# Shaping a minibinder against an oomycete CENP-V/GFA protein

The surface our binder covers runs across strands, neighboring loops and a short helix, mixing exposed hydrophobic side chains with polar and charged ones. It belongs to a CENP-V/GFA domain-containing protein from Oomycota, and our sequence may be just one domain of it.

Here is the target: MDKTVVSHSGACHCKRVKFEFDAEGDLVAFDCNCSICAMKRNIHTIVPKTAFRLLEGEDVLTTYTFNTHIAKHKFCSVCGVATRFIARINPEAVGITIACIAPGTLNNVVVQTYDGRNLLSTVS

And here is the starting binder, with 64 residues and three helices: QTMEEYYEEMKNRPGFRREADRMAEDVMEQMRQNGMSEEDVERRRESLKKLLYEGLAAVLYNHQ

This is the structural model for those sequences.
């Protein structure tokens, strides 16, 4: 069985921020209930930085950081849509908001949920 | 303690490993149900486990 890496495209709501990334058409996405992810509805897929390309909109992107200022969340200053973030644990990867991905190249998206509040007691 | 140090400690704990491995198996089963071949599921197994172990550690670190 052959697999195909494709170039996915995406944008913020107002389309000022545009990007591409290379991945298979079958994506795994992650849904975390930590406060920033829950508030932003940051369901995301993770790819290496080398697979990601910002095409337009650097001038309207704002970077939000907090606490240690290592994690970096990028959002469009015009429409407010968060398009990607750089995680603390793997800074050579980028998390891409799946809601921003154009659907034409997507085959399936499997979403894995992390419930951090309940997981602490489970993994102890 | 840094998140990286936390991850190195937690990834070896039996409860952590059970949960992360369970998540990986759940994702792989969903891939199969969506029509992905066993060959393709196995090809993605190790990278998927890496992402899930890292993600679980990050989530737990942020909630403690």
């Amino acid at each position: 069985m052959d697999k195909t890496v494709v170039s996915h495209s995406g944008a913020c709501h107002c389309k000022r921020v545009k990007f591409e990334f290379d991945a298979e058409g079958d994506l795994v996405a992650f849904d975390c209930n930590c406060s920033i992810c829950a508030m932003k509805r940051n369901i995301h897929t993770i790819v290496p930085k080398t697979a990601f390309r910002l095409l337009e909109g650097e001038d309207v992107l704002t970077t939000y950081t907090f606490n240690t200022h290592i994690a970096k969340h990028k959002f469009c200053s015009v429409c407010g849509v968060a398009t990607r973030f750089i995680a603390r644990i793997n800074p050579e990867a980028v998390g891409i908001t799946i809601a921003c991905i154009a659907p034409g190249t997507l085959n399936n998206v499997v979403v894995q949920t992390y419930d951090g509040r309940n997981l602490l007691s489970t993994v102890s | 303690q840094t998140m990286e140090e936390y991850y190195e400690e937690m990834k070896n704990r039996p409860g952590f490993r059970r949960e992360a491995d369970r998540m990986a198996e759940d994702v792989m089963e969903q891939m199969r149900q969506n029509g992905m071949s066993e060959e393709d599921v196995e090809r993605r197994r190790e990278s998927l486990k890496k992402l899930l172990y890292e993600g679980l550690a990050a989530v737990l670190y942020n909630h403690q």

All structures and mutation effects here are inferred by computation, and none is measured. We compare each variant with the incumbent, the best design so far.

## M3→L/L51→F/L60→M

We begin with three hydrophobic binder residues. M3, in helix 1, touches target R88 and I89. In helix 3, L51 rests on target F30 and I46, and L60 on L119, L120 and V123.

Following these mutations, the complex shows impaired predicted binding, so we keep the starting design. L3 trades R88 for I70, F51 keeps the same partners, and M60 loses L119. A poorer fit against the target's helix may contribute, but we cannot separate the three effects.

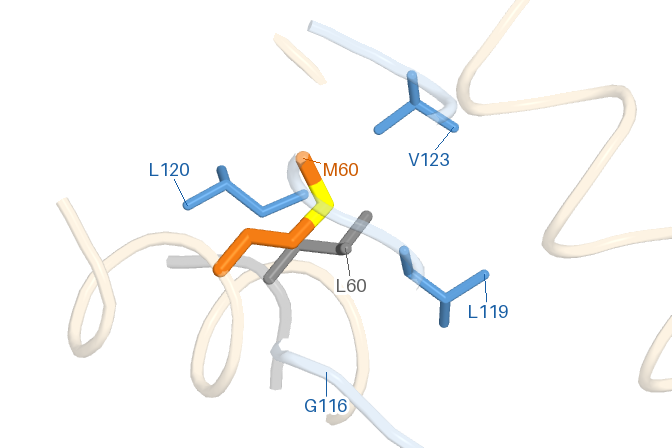
L60→M near target L119, L120 and V123, with the old side chain gray, the new one orange and target residues blue. The close-ups each come from a single predicted structure, whose polar contacts are dashed; the text goes by what most predictions agree on, which may be fewer bonds.

## E54→H

Binder E54, in helix 3, lies against I89 in a target loop. Predicted affinity with histidine is compromised, and glutamate stays. H54 touches both I89 and N90, while the backbone hydrogen bond from binder L52 to target Y114 disappears. Perhaps this loop suits a flexible acid better than a ring.

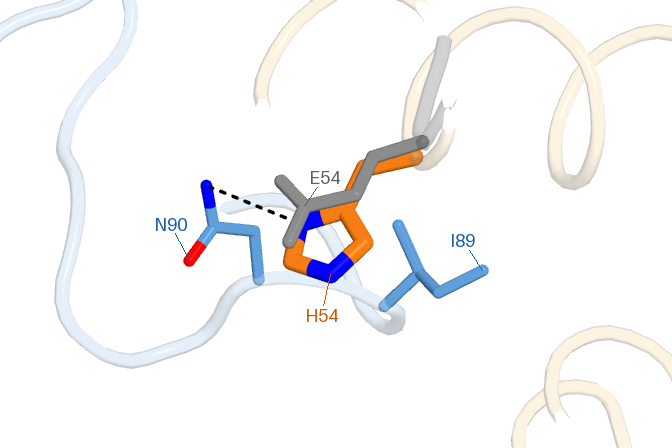
E54→H beside target I89 and N90.

## E39→A/E54→R/V59→I

All three sit in binder helix 3. E39 has no steady partner, E54 touches target I89, and V59 meets target C32 and Y114.

This variant is predicted to be strongly affinity-lowering and is dropped. It has no reliable placement on the target, so we have no contacts to read. Reversing the charge at 54 is one suspect.

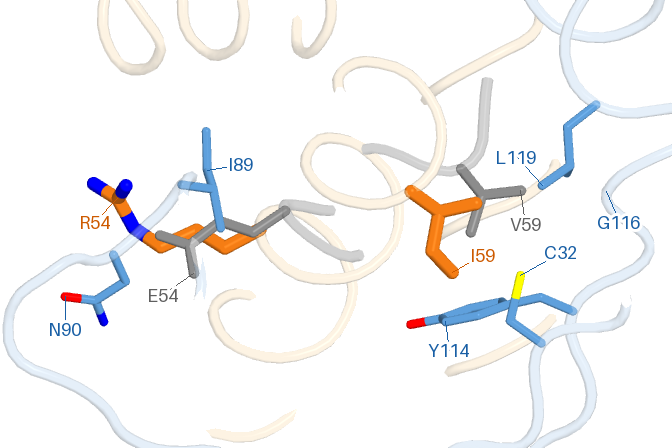
V59→I and E54→R, with target C32, I89, N90 and Y114.

## G15→L/S37→F/Y61→H

Binder G15, in helix 2, grazes target V123. S37, in a loop, has no lasting contact, and Y61, in helix 3, just brushes target R88.

Modelled binding is severely impaired, and the incumbent stands. The binding geometry becomes uncertain, and those faint original contacts do not explain why.

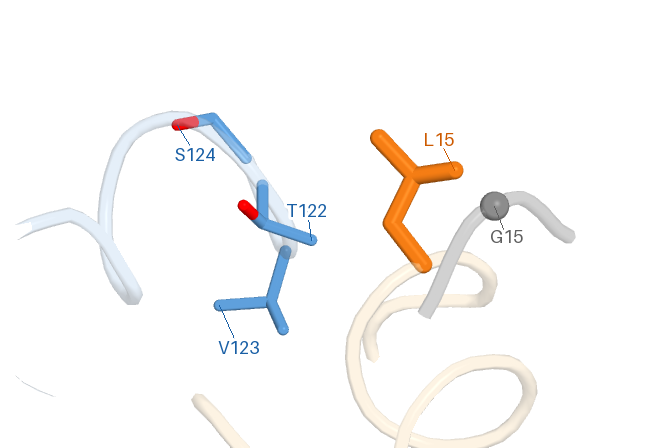
G15→L near target T122, V123 and S124.

## G55→M

Binder G55, in helix 3, only skims target Y114. With methionine, expected affinity is compromised, so we set it aside. M55 reaches target F30, I46 and Y114, but binder L52 loses both its packing and its hydrogen bond with Y114. The long side chain may gain its contacts at a neighbor's expense.

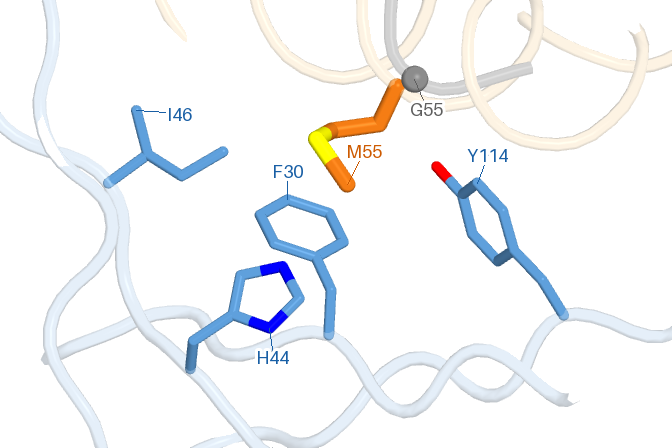
G55→M among target F30, H44, I46 and Y114.

## E19→D/Q30→L/E54→P

In binder helix 2, E19 lies along target L119 and V123, and Q30 touches target V110. E54 again starts beside target I89.

The prediction marks this variant as sharply affinity-lowering, with no dependable binding mode, and we discard it. Proline lacks the backbone NH that a helix needs, making it a plausible culprit, though the other mutations may contribute.

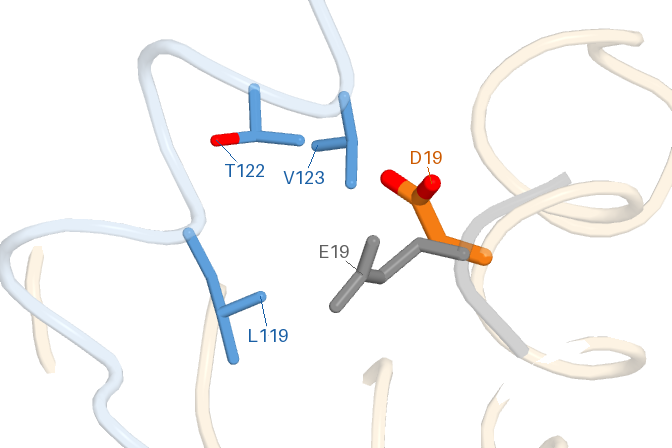
E19→D near target L119, T122 and V123, with the variant laid onto the earlier design's pose.

## M3→K

Binder M3 leans on target R88 and I89. Following the change to lysine, predicted binding is greatly impaired, and methionine stays. The binder no longer settles convincingly on the target. A positive charge probably sits poorly between an arginine and a hydrophobic isoleucine.

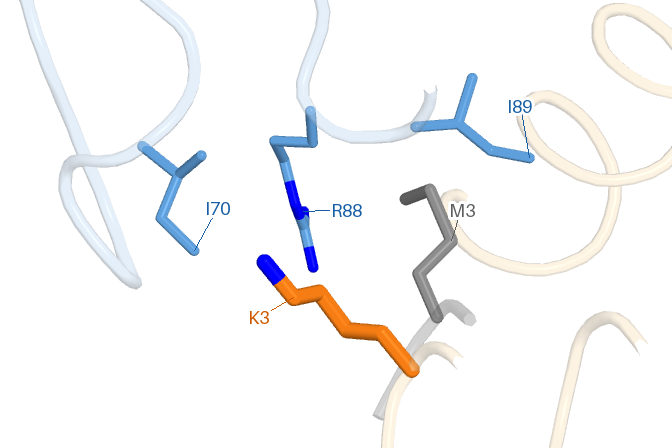
M3→K near target I70, R88 and I89, with the variant superimposed on the earlier pose.

## G55→F

We return to binder G55 and its glancing contact with target Y114. Computed affinity with phenylalanine is compromised, and the incumbent holds. F55 meets target F30, C32 and Y114, while binder M23 loses target Q112 and the L52 hydrogen bond goes again. The rigid ring may be too bulky here.

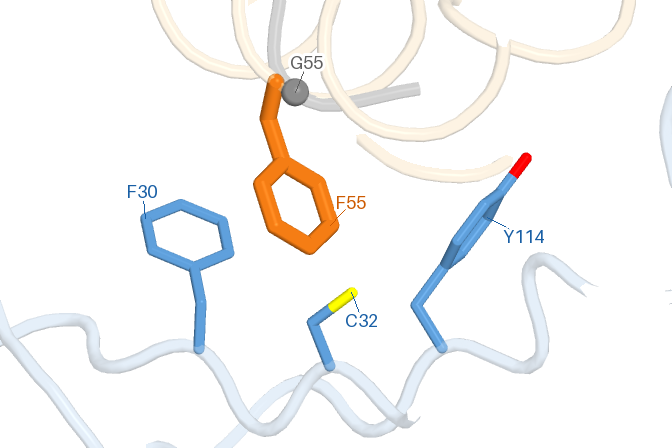
G55→F with target F30, C32 and Y114.

## M23→Y

Binder M23, in helix 2, nestles among target Q112, Y114 and L119. Tyrosine is predicted to be affinity-lowering and is not kept. It touches the same residues, so the contacts do not explain the loss. Methionine's flexibility may simply fit better.

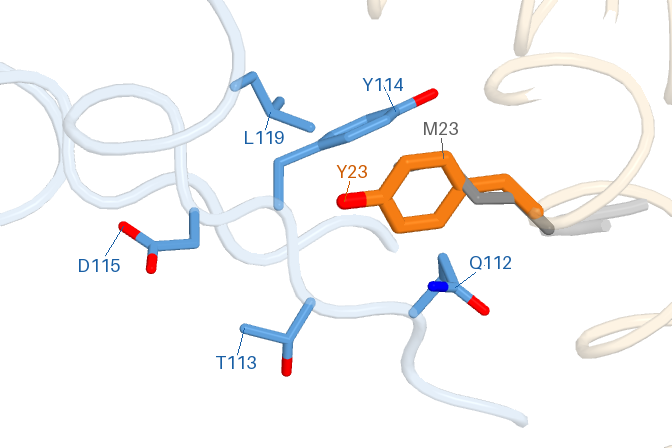
M23→Y near target Q112, Y114 and L119.

## N34→V

Binder N34, at the end of helix 2, touches N108 on a target strand. Following this mutation, the complex shows improved predicted binding, and we have a new incumbent.

V34 keeps N108 and adds V110, which binder M31 now touches too. A small hydrophobic side chain likely suits that exposed valine better than an amide does. Notice that the L52 hydrogen bond to target Y114 vanishes here as well, so losing it need not sink a design.

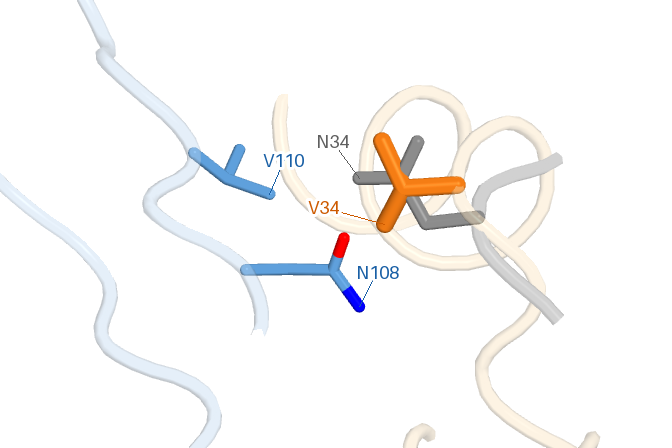
N34→V beside target N108 and V110.

## L52→I/L56→P/L60→I

These leucines line binder helix 3. L52 contacts target F30 and Y114, L56 contacts L119, and L60 contacts L119, L120 and V123.

Expected affinity is severely compromised, so we stay with N34→V alone. No trustworthy complex emerges. Proline could disrupt the helix, although this variant does not isolate it.

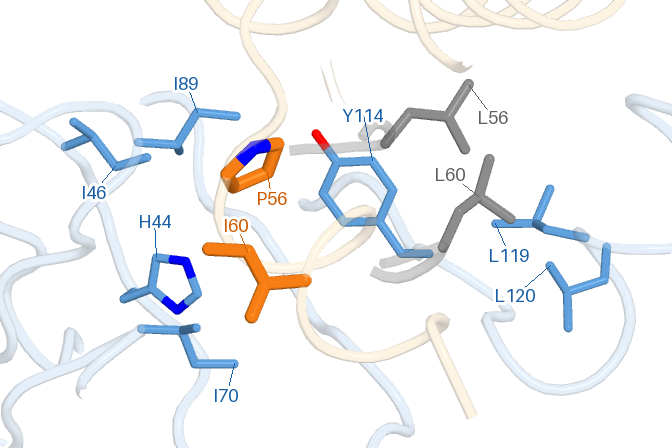
L60→I and L56→P, with target I46, Y114, L119 and L120, the variant overlaid on the earlier pose.

## E38→D/G55→L/L56→I

Again we are in binder helix 3. E38 has no stable target contact, G55 skims target Y114, and L56 rests on target L119.

This variant is predicted to be affinity-enhancing, and all three mutations carry forward. D38 still has no steady partner, L55 reaches target F30 and I46, and I56 keeps L119. Binder F16 and E54 gain hydrogen bonds to the backbones of target V123 and N90, respectively, although helix 1 loses some contacts.

Leucine may fill this hydrophobic space more comfortably than methionine or phenylalanine. But it arrives with other mutations and on a different incumbent, so we cannot give it sole credit.

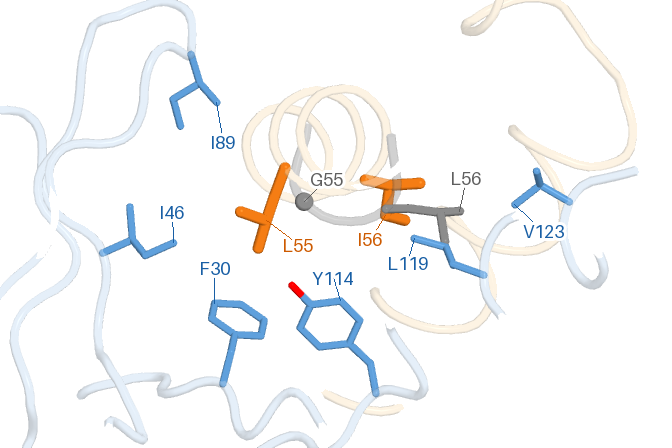
L56→I and G55→L, with target F30, I46, Y114 and L119.

## Q30→Y

Binder Q30 now touches target V110 and hydrogen-bonds to Q112. With tyrosine, modelled binding is drastically impaired and the binder's position is unresolved, so glutamine stays. A slim amide can probably both pack and bond along this strand in a way that a large ring cannot.

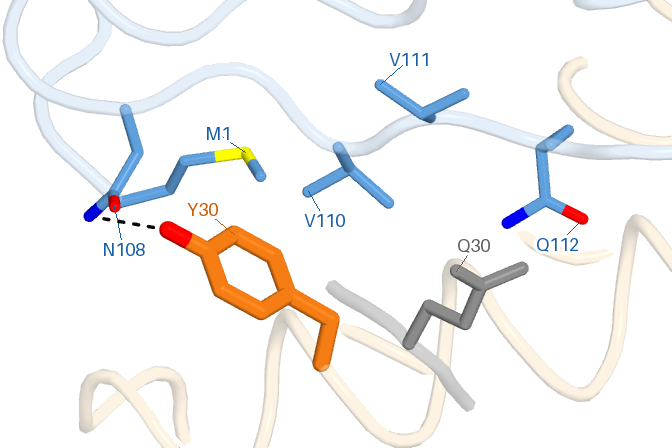
Q30→Y near target V110, V111 and Q112.

## E54→S

In the incumbent, binder E54 touches target I89 and N90 and hydrogen-bonds to the N90 backbone. Predicted affinity with serine is heavily compromised, and we retain glutamate.

S54 scarcely reaches N90, and binder N62 loses its hydrogen bond to the backbone of target T68. Serine looks too short. Together with histidine, this suggests that both reach and chemistry matter here.

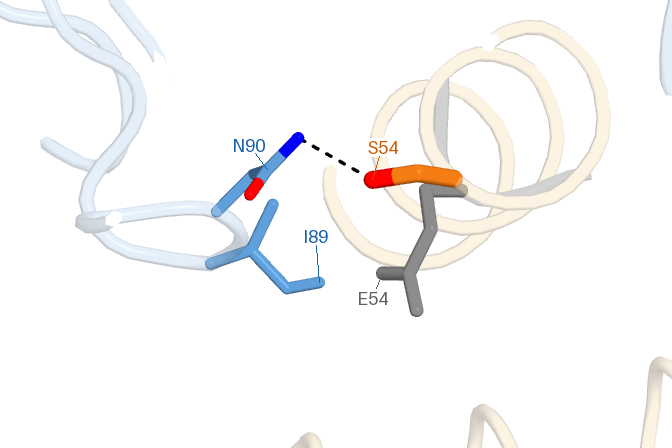
E54→S beside target I89 and N90.

## M36→A

Binder M36, in the loop between helices 2 and 3, touches target D26. Alanine is predicted to be roughly affinity-preserving, and the incumbent remains. A36 has no steady contact, while binder V34 gains a backbone hydrogen bond to target N108. Either the methionine contributes little, or such gains offset its loss.

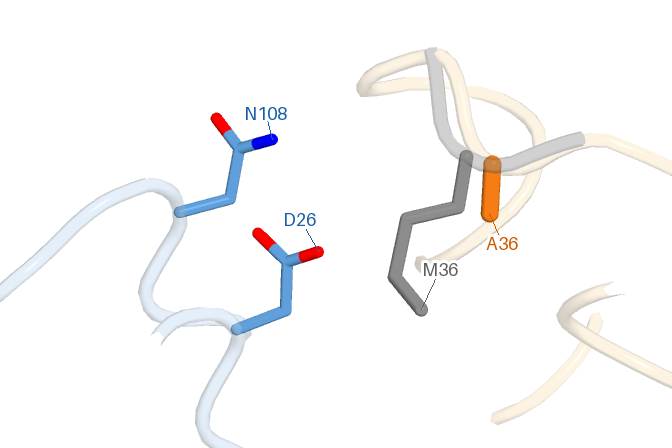
M36→A near target D26 and N108.

## L52→I

Binder L52 now rests on target F30 alone. Following the change to isoleucine, the complex shows improved predicted binding, and this becomes the incumbent.

I52 also touches F30, so the contacts do not explain the gain, though its branching may fit the ring better. This mutation appeared earlier alongside L56→P and L60→I, which reminds us that a combination's outcome says little about each member.

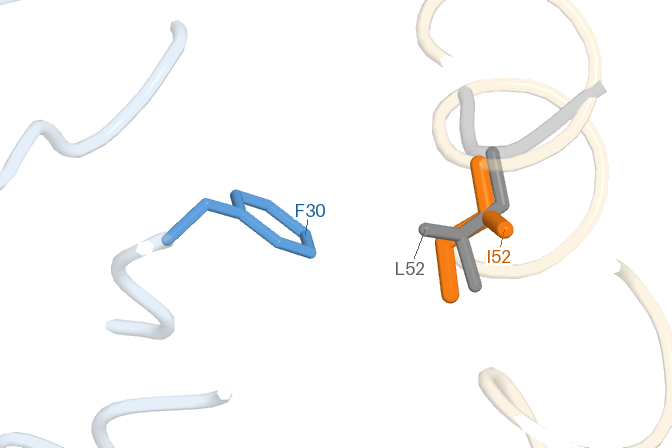
L52→I against target F30.

## The final design

Our best design carries N34→V/E38→D/L52→I/G55→L/L56→I. Its modelled interface is confident, and its predicted binding is far better than at the start.

Here is its sequence: QTMEEYYEEMKNRPGFRREADRMAEDVMEQMRQVGMSDEDVERRRESLKKLIYELIAAVLYNHQ

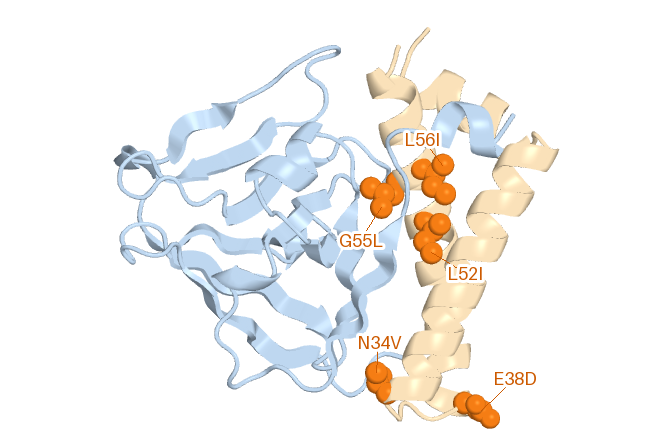
The final complex, with the target pale blue, the binder pale orange and side chains that differ from the start as orange spheres.

## What this target wants

The predictions favor an aliphatic face on binder helix 3. L51, I52 and L55 cover target F30, with L51 and L55 also reaching I46, while I56, V59 and L60 meet the target's helix at L119. From binder helix 2, they favor flexible methionine at 23 against target Q112 and Y114, and a small hydrophobe at 34 against V110.

Around that core, they favor polar side chains with enough reach: binder Q30 bonding to target Q112, and E54 to the N90 backbone. The final model also pairs binder R43 and R44 with target E24, and binder E4 with target R88, though no variant tests those salt bridges. Binder M36 appears dispensable.

The predictions disfavor lysine at binder position 3, tyrosine at 23 or 30, histidine or serine at 54, and, in the starting design, methionine or phenylalanine at 55. Proline in helix 3 is also best avoided, although we only see it in combinations. Above all, they favor side chains that fit, since touching more of this target does not by itself improve predicted binding.